The target is a transcriptional regulator from Nitrobacteraceae, or possibly one domain of it. The site addressed by the nanobody binder spans helices and loops, where basic side chains lie among prolines, leucines and a tryptophan.

Target sequence: MVMDGKKPNIIERAIELAGGSEAALARATGLSQPLIHKAKNSGRAGPRLALAIHHFSNGKIPASEIRPDLWRRPQDVPPPAKQPEVAA

Starting nanobody: QVQLQESGGGLVQAGGSLRLSCAASGSISSNILFGWYRQAPGKQRELVAVIVGGLTTYADSVKGRFTISRDNAKNTVYLQMDSLRPEDTAVYYCNAQDDGGDGPDYWGQGTQVTVSS

Predicted complex (target, then binder):
């Protein structure tokens, strides 16, 4: 990833936070590397990736900045789903 | 190609309830995401509710009164609307989005909800 003189888009910042590679963000978010590659190139994320970045980063890269059309404020972003039992 | 068909709109008295349905057909991936929007006369279309991976988000104006849910087996999303108010009068649109973020949005044709006082 080349950062010389250019400001990174919000997806590139998520990649950096995850460890610097698309594969690292894929592992951190549980989403596919092709989806992350597409998002990196466009600078935009669909709703699932936006939520996953918010949750993985503990709000440091909030979904409300990625998709303000869906979440106006950081507190509007739902917390991660919890499974109180192991479901089949 | 996803096609969306809304149903369940109509005329209801304030304080009443309606349940909207949105059936999705066509080439539906398991990653298609759904939401409900509405547009009142003279106003911009606004988000009402969205369901993403089982997690829900609601506009402040409908929290506690509206519930979005999804039946994956039927590829159908629902909007249960309780304690309806005249200001909820609008055309309600079902929306589906590809998980990729730059894929096409899909919209239904809308269903009218009219809440009389």
């Amino acid at each position: 990833m080349v950062m010389d003189g250019k400001k990174p888009n919000i997806i590139e910042r998520a990649i950096e936070l995850a460890g610097g590679s698309e594969a690292a963000l894929a592992r951190a978010t549980g989403l596919s590397q092709p989806l992350i590659h597409k998002a990196k190139n466009s600078g935009r994320a669909g709703p699932r990736l936006a939520l996953a970045i918010h949750h993985f980063s503990n709000g440091k890269i909030p979904a409300s900045e990625i998709r303000p059309d869906l979440w106006r404020r950081p507190q509007d972003v739902p917390p991660p789903a919890k499974q109180p039992e192991v479901a089949a | 190609q996803v096609q969306l068909q809304e149903s369940g709109g109509g005329l209801v008295q304030a304080g009443g309830s309606l349940r909207l349905s949105c059936a999705a057909s066509g080439s539906i991936s398991s990653n298609i995401l759904f939401g409900w929007y509405r547009q009142a006369p003279g106003k911009q279309r606004e988000l009402v509710a969205v369901i993403v991976g089982g997690l829900t988000t609601y506009a402040d104006s409908v929290k506690g009164r509206f519930t979005i849910s999804r039946d994956n087996a039927k590829n159908t999303v629902y909007l249960q609307m309780d304690s309806l108010r005249p200001e909820d009068t609008a055309v309600y649109y079902c929306n589906a989005q590809d998980d990729g973020g730059d894929g096409p949005d899909y919209w239904g044709q809308g269903t009218q909800v009219t809440v009389s006082s």

Nothing here was measured experimentally: both the structures and the effects on binding are computational predictions. Numbering runs sequentially along each chain and follows no antibody scheme.

At the start, the binder's CDR1 and CDR2 met target Pro47 and Arg48, with CDR2 extending to Trp71 and the proline-rich stretch around Pro78. CDR3 made polar contacts with target Lys38, Arg48 and Arg67. From the framework, Leu47 rested against target Leu70, and Asp60 paired with target Arg73.

The first variant, I32V, shortened a CDR1 side chain that had no consistent contact with the target. The predicted effect was neutral, and the starting design remained the baseline. Valine made no lasting contact either, which probably explains why the missing methyl group mattered so little.

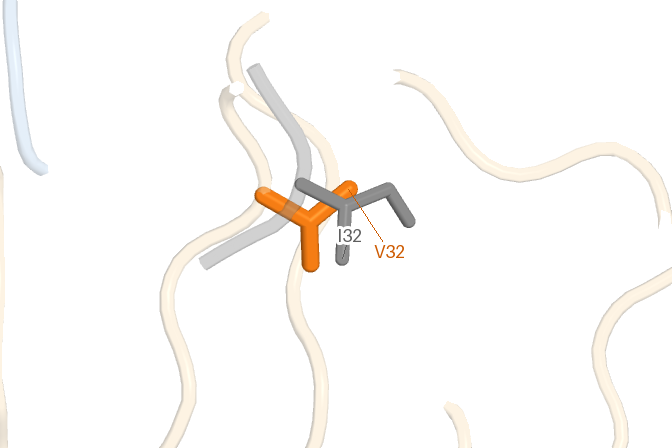
The I32V substitution, with the old side chain in gray and the new in orange; target residues, blue in close-ups, are too distant to appear here. Throughout, dashed lines are the polar contacts of just the one model drawn; the description keeps to bonds found in a majority of the models.

In CDR3, Q97H replaced a glutamine that hydrogen-bonded to target Arg67. The variant came out far behind in the prediction and was dropped. It could not be placed reliably on the target, so the reason is uncertain, but a rigid imidazole may be unable to present an acceptor where the glutamine did.

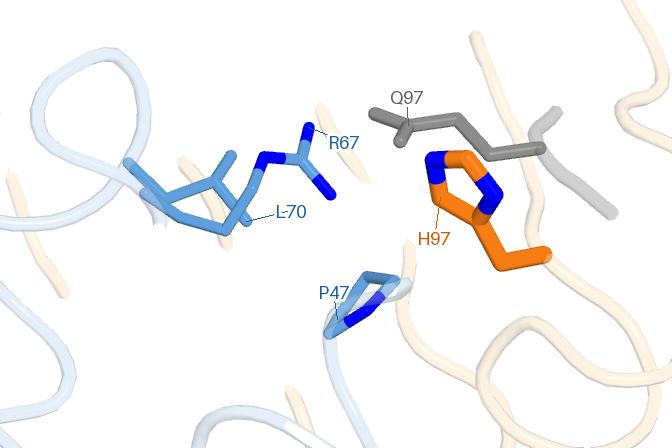
Q97H with target Pro47, Arg67 and Leu70.

Q97E exchanged the same glutamine, the partner of target Arg67, for its acidic counterpart. This variant was expected to be a much stronger binder and became the baseline. Glu97 formed a salt bridge with Arg67 and lay against target Pro47. Elsewhere, binder Leu33 reached target Leu70 and binder Thr57 hydrogen-bonded to the backbone of target Asp76, while binder Val52 loosened its packing. Adding a complementary charge without changing the side chain's reach apparently outweighed any repulsion from nearby target Asp69.

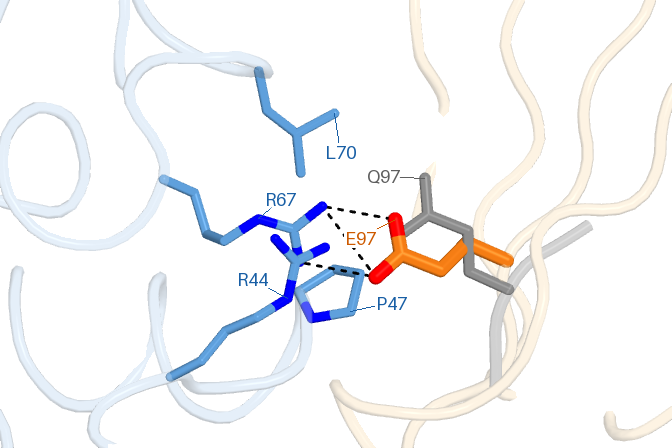
Q97E among target Arg44, Pro47, Arg67 and Leu70.

The next variant combined V52I, G53T and T56F in CDR2 with G101S in CDR3. Val52 had brushed target Pro47, Arg48 and Leu51, Gly53 had no regular partner, Thr56 grazed target Pro78, and the Gly101 backbone hydrogen-bonded to target Arg44. Together they were predicted to destabilize the complex greatly, and none was kept. Ile52 packed against Pro47 and Arg48, Thr53 and Phe56 added nothing, and Ser101 only skimmed target Lys38, Ala45 and Gly46. Losing the bond to Arg44 may have contributed, but no single substitution can be blamed.

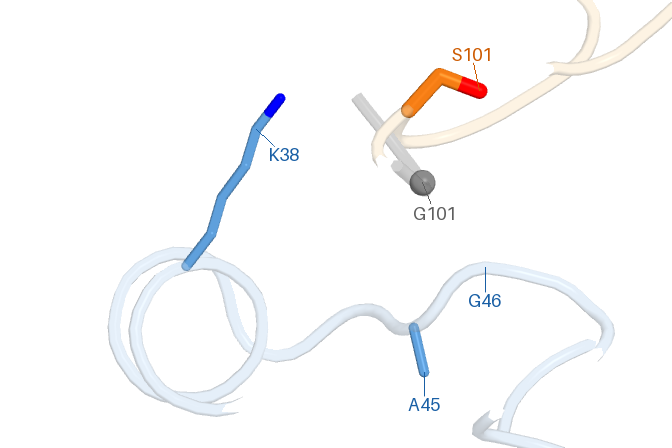
G101S beside target Lys38, Ala45 and Gly46.

V52D put a carboxylate in place of the valine lying loosely against target Pro47, Arg48 and Leu51. The predicted effect was strongly negative, so Val52 stayed. No dependable binding geometry emerged. Despite the neighboring arginine, stripping water from a charge beside proline and leucine was probably too costly.

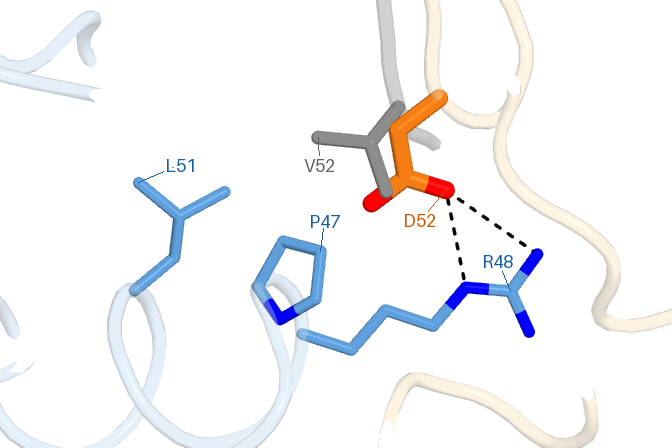
V52D with target Pro47, Arg48 and Leu51.

L55I moved the branch point of a CDR2 side chain that rested on target Pro78 and Ala81. The result was expected to be a much weaker binder and was set aside. Ile55 kept Pro78 but traded Ala81 for target Leu51, and binder Thr57 lost its bond to the target Asp76 backbone. Since the two isomers are similarly hydrophobic, shape is the likelier explanation.

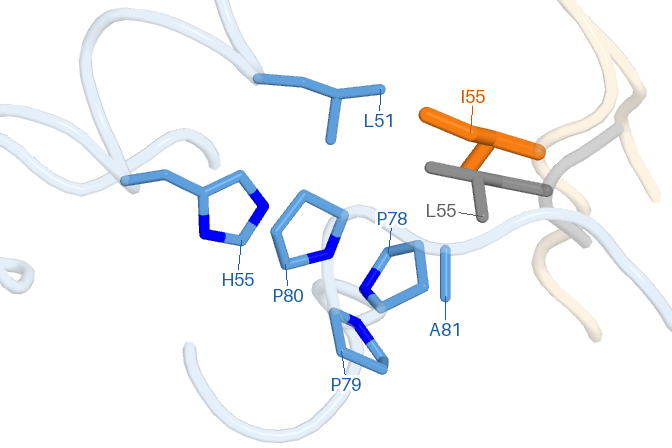
L55I with target Leu51, His55 and the stretch from Pro78 to Ala81.

Nearby, T57M replaced a threonine that packed against target Trp71 and Asp76, hydrogen-bonding to the former and to the backbone of the latter. It fell far behind in the prediction, and threonine was retained. The complex had no trustworthy arrangement to inspect, but methionine is longer and lacks the hydroxyl, so it plausibly upset both fit and hydrogen bonding.

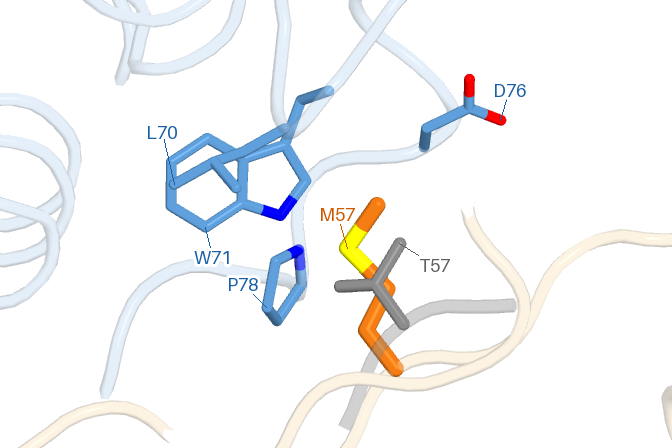
T57M near target Leu70, Trp71, Asp76 and Pro78.

T56I altered the adjacent threonine, which only grazed target Pro78. Predicted binding was essentially unchanged, and the baseline stood. Isoleucine made the same glancing contact, suggesting that this position was too peripheral for extra hydrophobic surface to count.

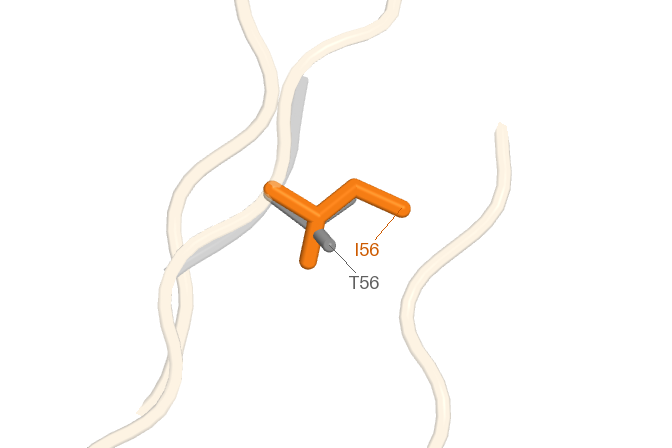
T56I, with no target residue near enough to be drawn.

Back in CDR1, N31D placed a charge on a residue that leaned against target Arg48. The variant came out level in the prediction and was not adopted. Asp31 kept the packing and formed a salt bridge with Arg48, while binder Val52 and Asp99 also gained contacts with that residue. These additions do not explain the flat result, although an exposed ion pair may barely repay its desolvation.

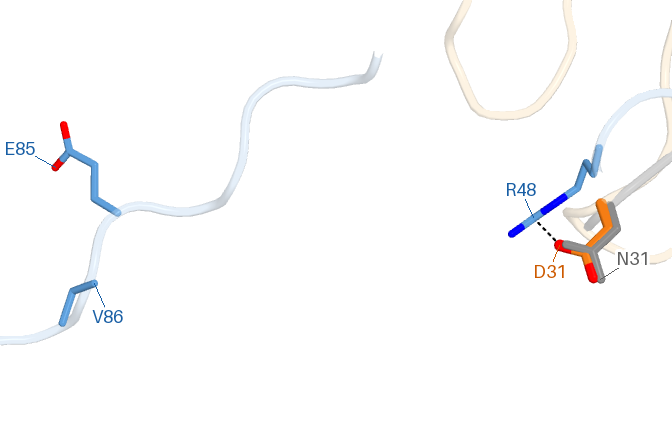
N31D with target Arg48, Glu85 and Val86.

D99E lengthened a CDR3 aspartate that packed against target Arg48 and formed a salt bridge with it. The substitution was predicted to stabilize the complex and joined Q97E in the baseline. Glu99 gave up the salt bridge, hydrogen-bonded instead to the backbone of target Arg48 and Leu49, and lay along target Leu35, Gly46, Pro47 and Arg48. The backbone of binder Gly100 also bonded to target Lys38. The extra methylene probably let the carboxylate reach main-chain amides while offering more surface for packing.

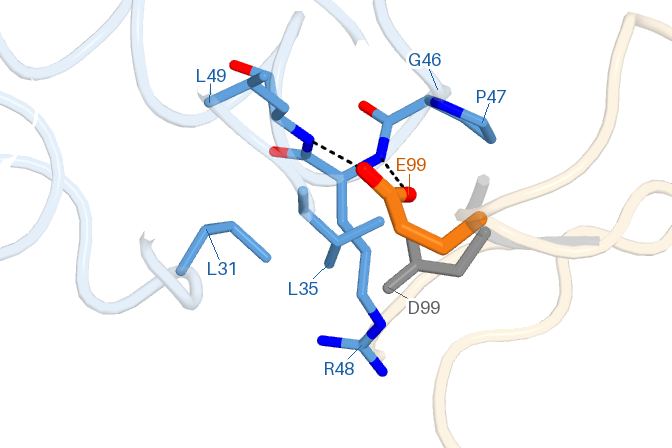
D99E among target Leu31, Leu35 and Gly46 through Leu49.

Another variant carried N31F, I32V, G53D and G101P together. In the baseline, Asn31 touched and hydrogen-bonded to target Arg48, Ile32 had no stable contact, Gly53 just reached Arg48, and Gly101 brushed target Lys38 and Arg44. The combination came out ahead in the prediction, and all four were carried forward.

Phe31 left the target, but Val32 now packed against target Pro47 and Arg48, and Asp53 formed a salt bridge with Arg48. Pro101 settled against target Lys38, Ala39, Arg44 and Ala45. Binder Glu99 exchanged some packing for a salt bridge to Arg48, and binder Asp102 took over an ion pair with Arg44 that Glu97 had made in the preceding baseline. Charge pairing and a stiffer CDR3 are both plausible contributors, but the credit cannot be divided, and I32V alone had been neutral in the starting design.

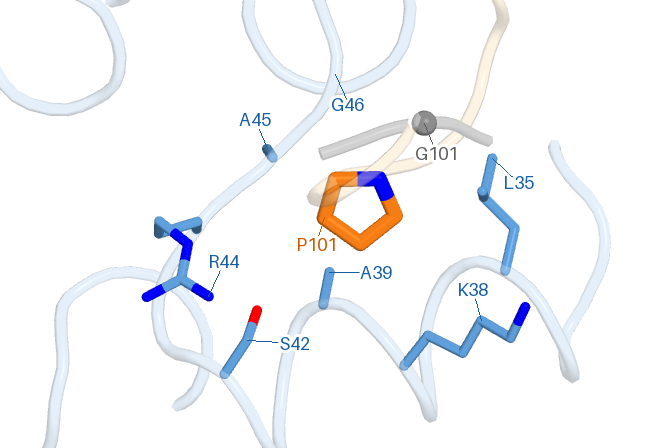
G101P, with the old binder laid onto the new pose, near target Leu35, Lys38, Ala39, Arg44 and Ala45.

G100D added an acidic side chain where glycine had lightly touched target Leu35 and Gly46. The predicted effect was negligible, and glycine stayed. Asp100 packed against target Lys38 and paired with its charge, while binder Pro101 lost contact with target Ala39. Binder Glu99 gained packing and switched from the charge of target Arg48 to its backbone. The gains and losses may simply have cancelled.

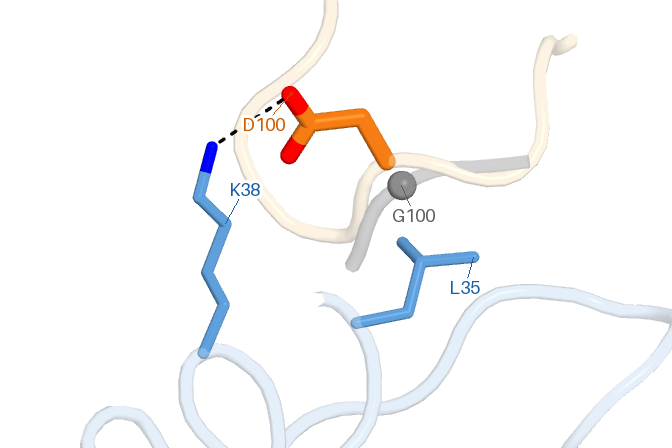
G100D beside target Leu35 and Lys38.

E97F put an aromatic ring in place of the glutamate that paired with target Arg67 and sat near target Asp69. This variant was expected to be a weaker binder and was discarded. Phe97 packed against target Pro47, but the salt bridge was gone. Taken with the glutamine and histidine results, this suggests that pairing with Arg67 was worth more than nonpolar contact or relief from Asp69.

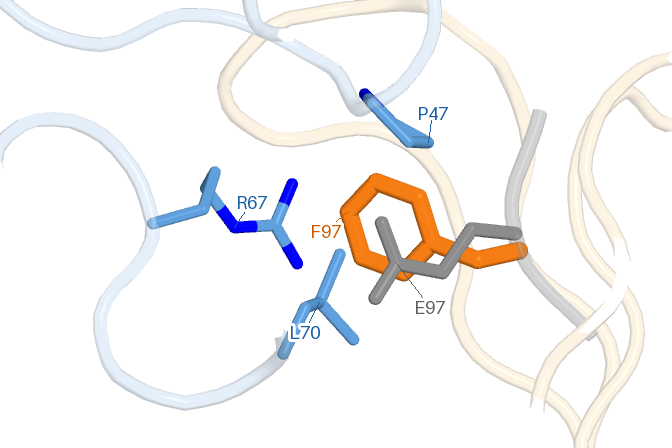
E97F with target Pro47, Arg67 and Leu70.

T57W exchanged the threonine that touched and hydrogen-bonded to target Trp71 for a tryptophan. It was predicted to destabilize the complex severely, leaving the baseline as it was. Trp57 packed against target Trp71 and Asp76 and bonded to the Asp76 backbone, but the hydrogen bond to Trp71 disappeared, and CDR3 contacts shifted too. As with methionine, bulk seemed a poor replacement for a small, well-placed hydroxyl.

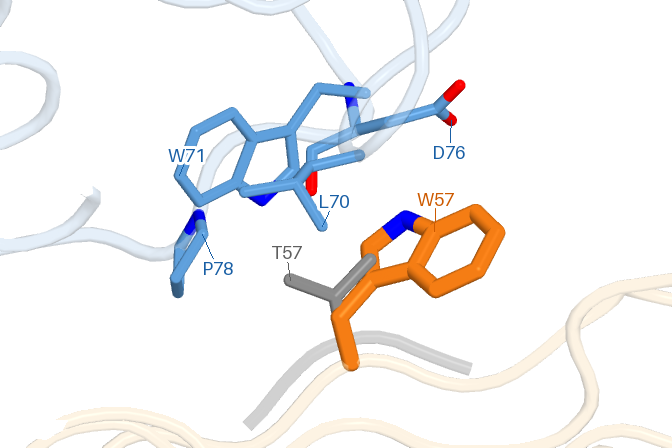
T57W near target Leu70, Trp71, Asp76 and Pro78.

V50E, D53N, T56N and E99Y were then introduced together. Val50 and Thr56 had made marginal contact with target Leu70 and Pro78, respectively, while Asp53 and Glu99 both paired with target Arg48, and Glu99 also touched target Leu35. The predicted effect was large and negative, and the set was rejected. No convincing placement was found. Removing the acids around Arg48 could be responsible, as could introducing a charge beside Leu70, but these effects were not separated.

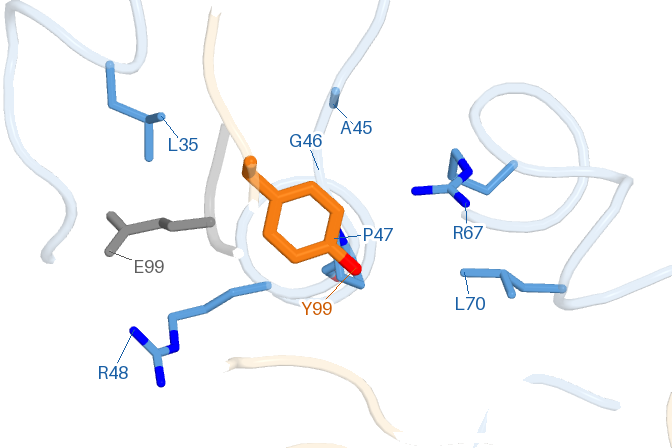
E99Y, with the variant laid onto the earlier design's pose, among target Leu35, Pro47, Arg48, Arg67 and Leu70.

D102A removed the CDR3 carboxylate that formed a salt bridge with target Arg44. The variant was expected to bind about as well as the baseline, which was kept. Ala102 had no persistent contact, binder Pro101 lost its packing against target Arg44 and Ala45, and binder Glu99 again moved to the target Arg48 backbone. The ion pair at position 102 therefore looked dispensable, or at least readily compensated.

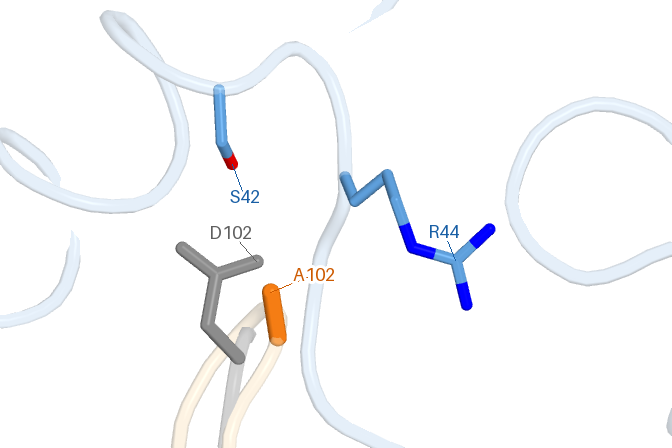
D102A beside target Ser42 and Arg44.

A further variant joined T57I with D98E, E99T and P101I. Thr57 had been hydrogen-bonded to target Trp71, Asp98 skimmed target Pro47, Glu99 engaged target Leu35 and Arg48, and Pro101 lay on target Lys38, Ala39, Arg44 and Ala45. It came out far behind in the prediction and was not retained. Its position on the target was too uncertain to read contacts from. Loss of the Thr57 hydroxyl would fit the earlier results, though the CDR3 substitutions may have mattered as much.

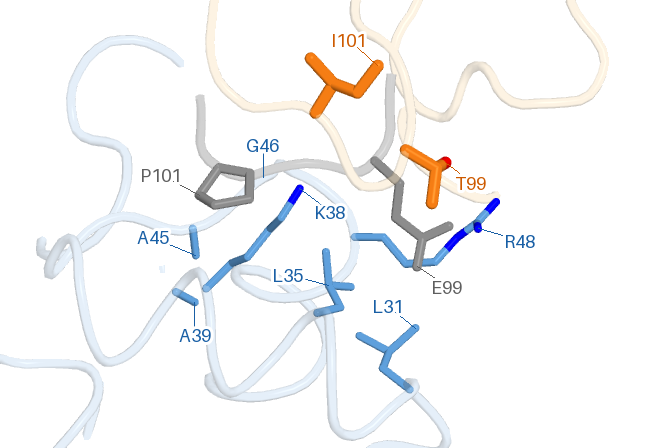
P101I and E99T, with the variant laid onto the earlier design's pose, near target Leu35, Lys38, Ala39, Ala45 and Arg48.

D102E kept the charge but lengthened the side chain paired with target Arg44. The prediction showed no appreciable change, and aspartate remained. Glu102 lost the salt bridge and merely brushed target Lys38, while binder Glu99 made the same switch to the Arg48 backbone. Like alanine, glutamate pointed to a tolerant position.

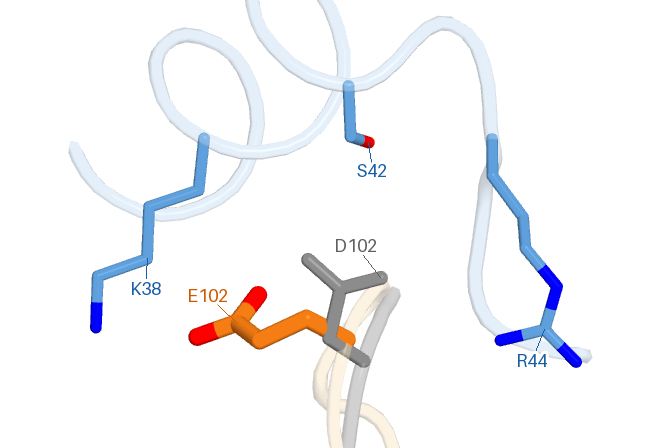
D102E with target Lys38, Ser42 and Arg44.

The best design overall carried N31F, I32V, G53D, Q97E, D99E and G101P. It was expected to be a much stronger binder than the starting nanobody, and its interface was modelled with confidence.

Final nanobody: QVQLQESGGGLVQAGGSLRLSCAASGSISSFVLFGWYRQAPGKQRELVAVIVDGLTTYADSVKGRFTISRDNAKNTVYLQMDSLRPEDTAVYYCNAEDEGPDGPDYWGQGTQVTVSS

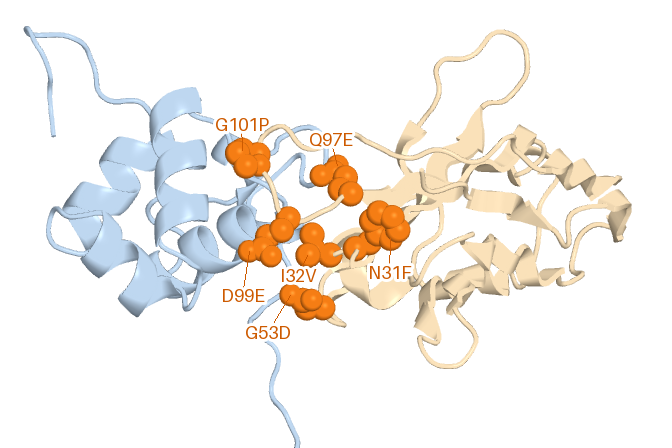
The whole final complex, with the target in pale blue, the binder in pale orange and the side chains that differ from the start as orange spheres.

Against this target, the predictions favor well-placed acids around a closely fitted nonpolar contact. The clearest preferences on the binder are glutamate at 97, facing target Arg67, and glutamate at 99, long enough to reach either the charge or the backbone of target Arg48. In CDR2 they favor a small nonpolar valine at 52 against target Pro47 and Leu51, leucine at 55 along the proline-rich stretch, and threonine at 57 bonded to target Trp71. Binder Val32, Asp53 and Pro101 are supported only as a group with Phe31, while the contacts of Leu33, Leu47 and Asp60 went untested.

The predictions disfavor rings at binder position 97, an acid at 52, isoleucine at 55 and larger side chains lacking the hydroxyl at 57. Nor do they reward every ion pair: adding one at 31 or 100, or removing one at 102, left predicted binding about the same, so the placement of an acid appears to matter more than overall negative charge.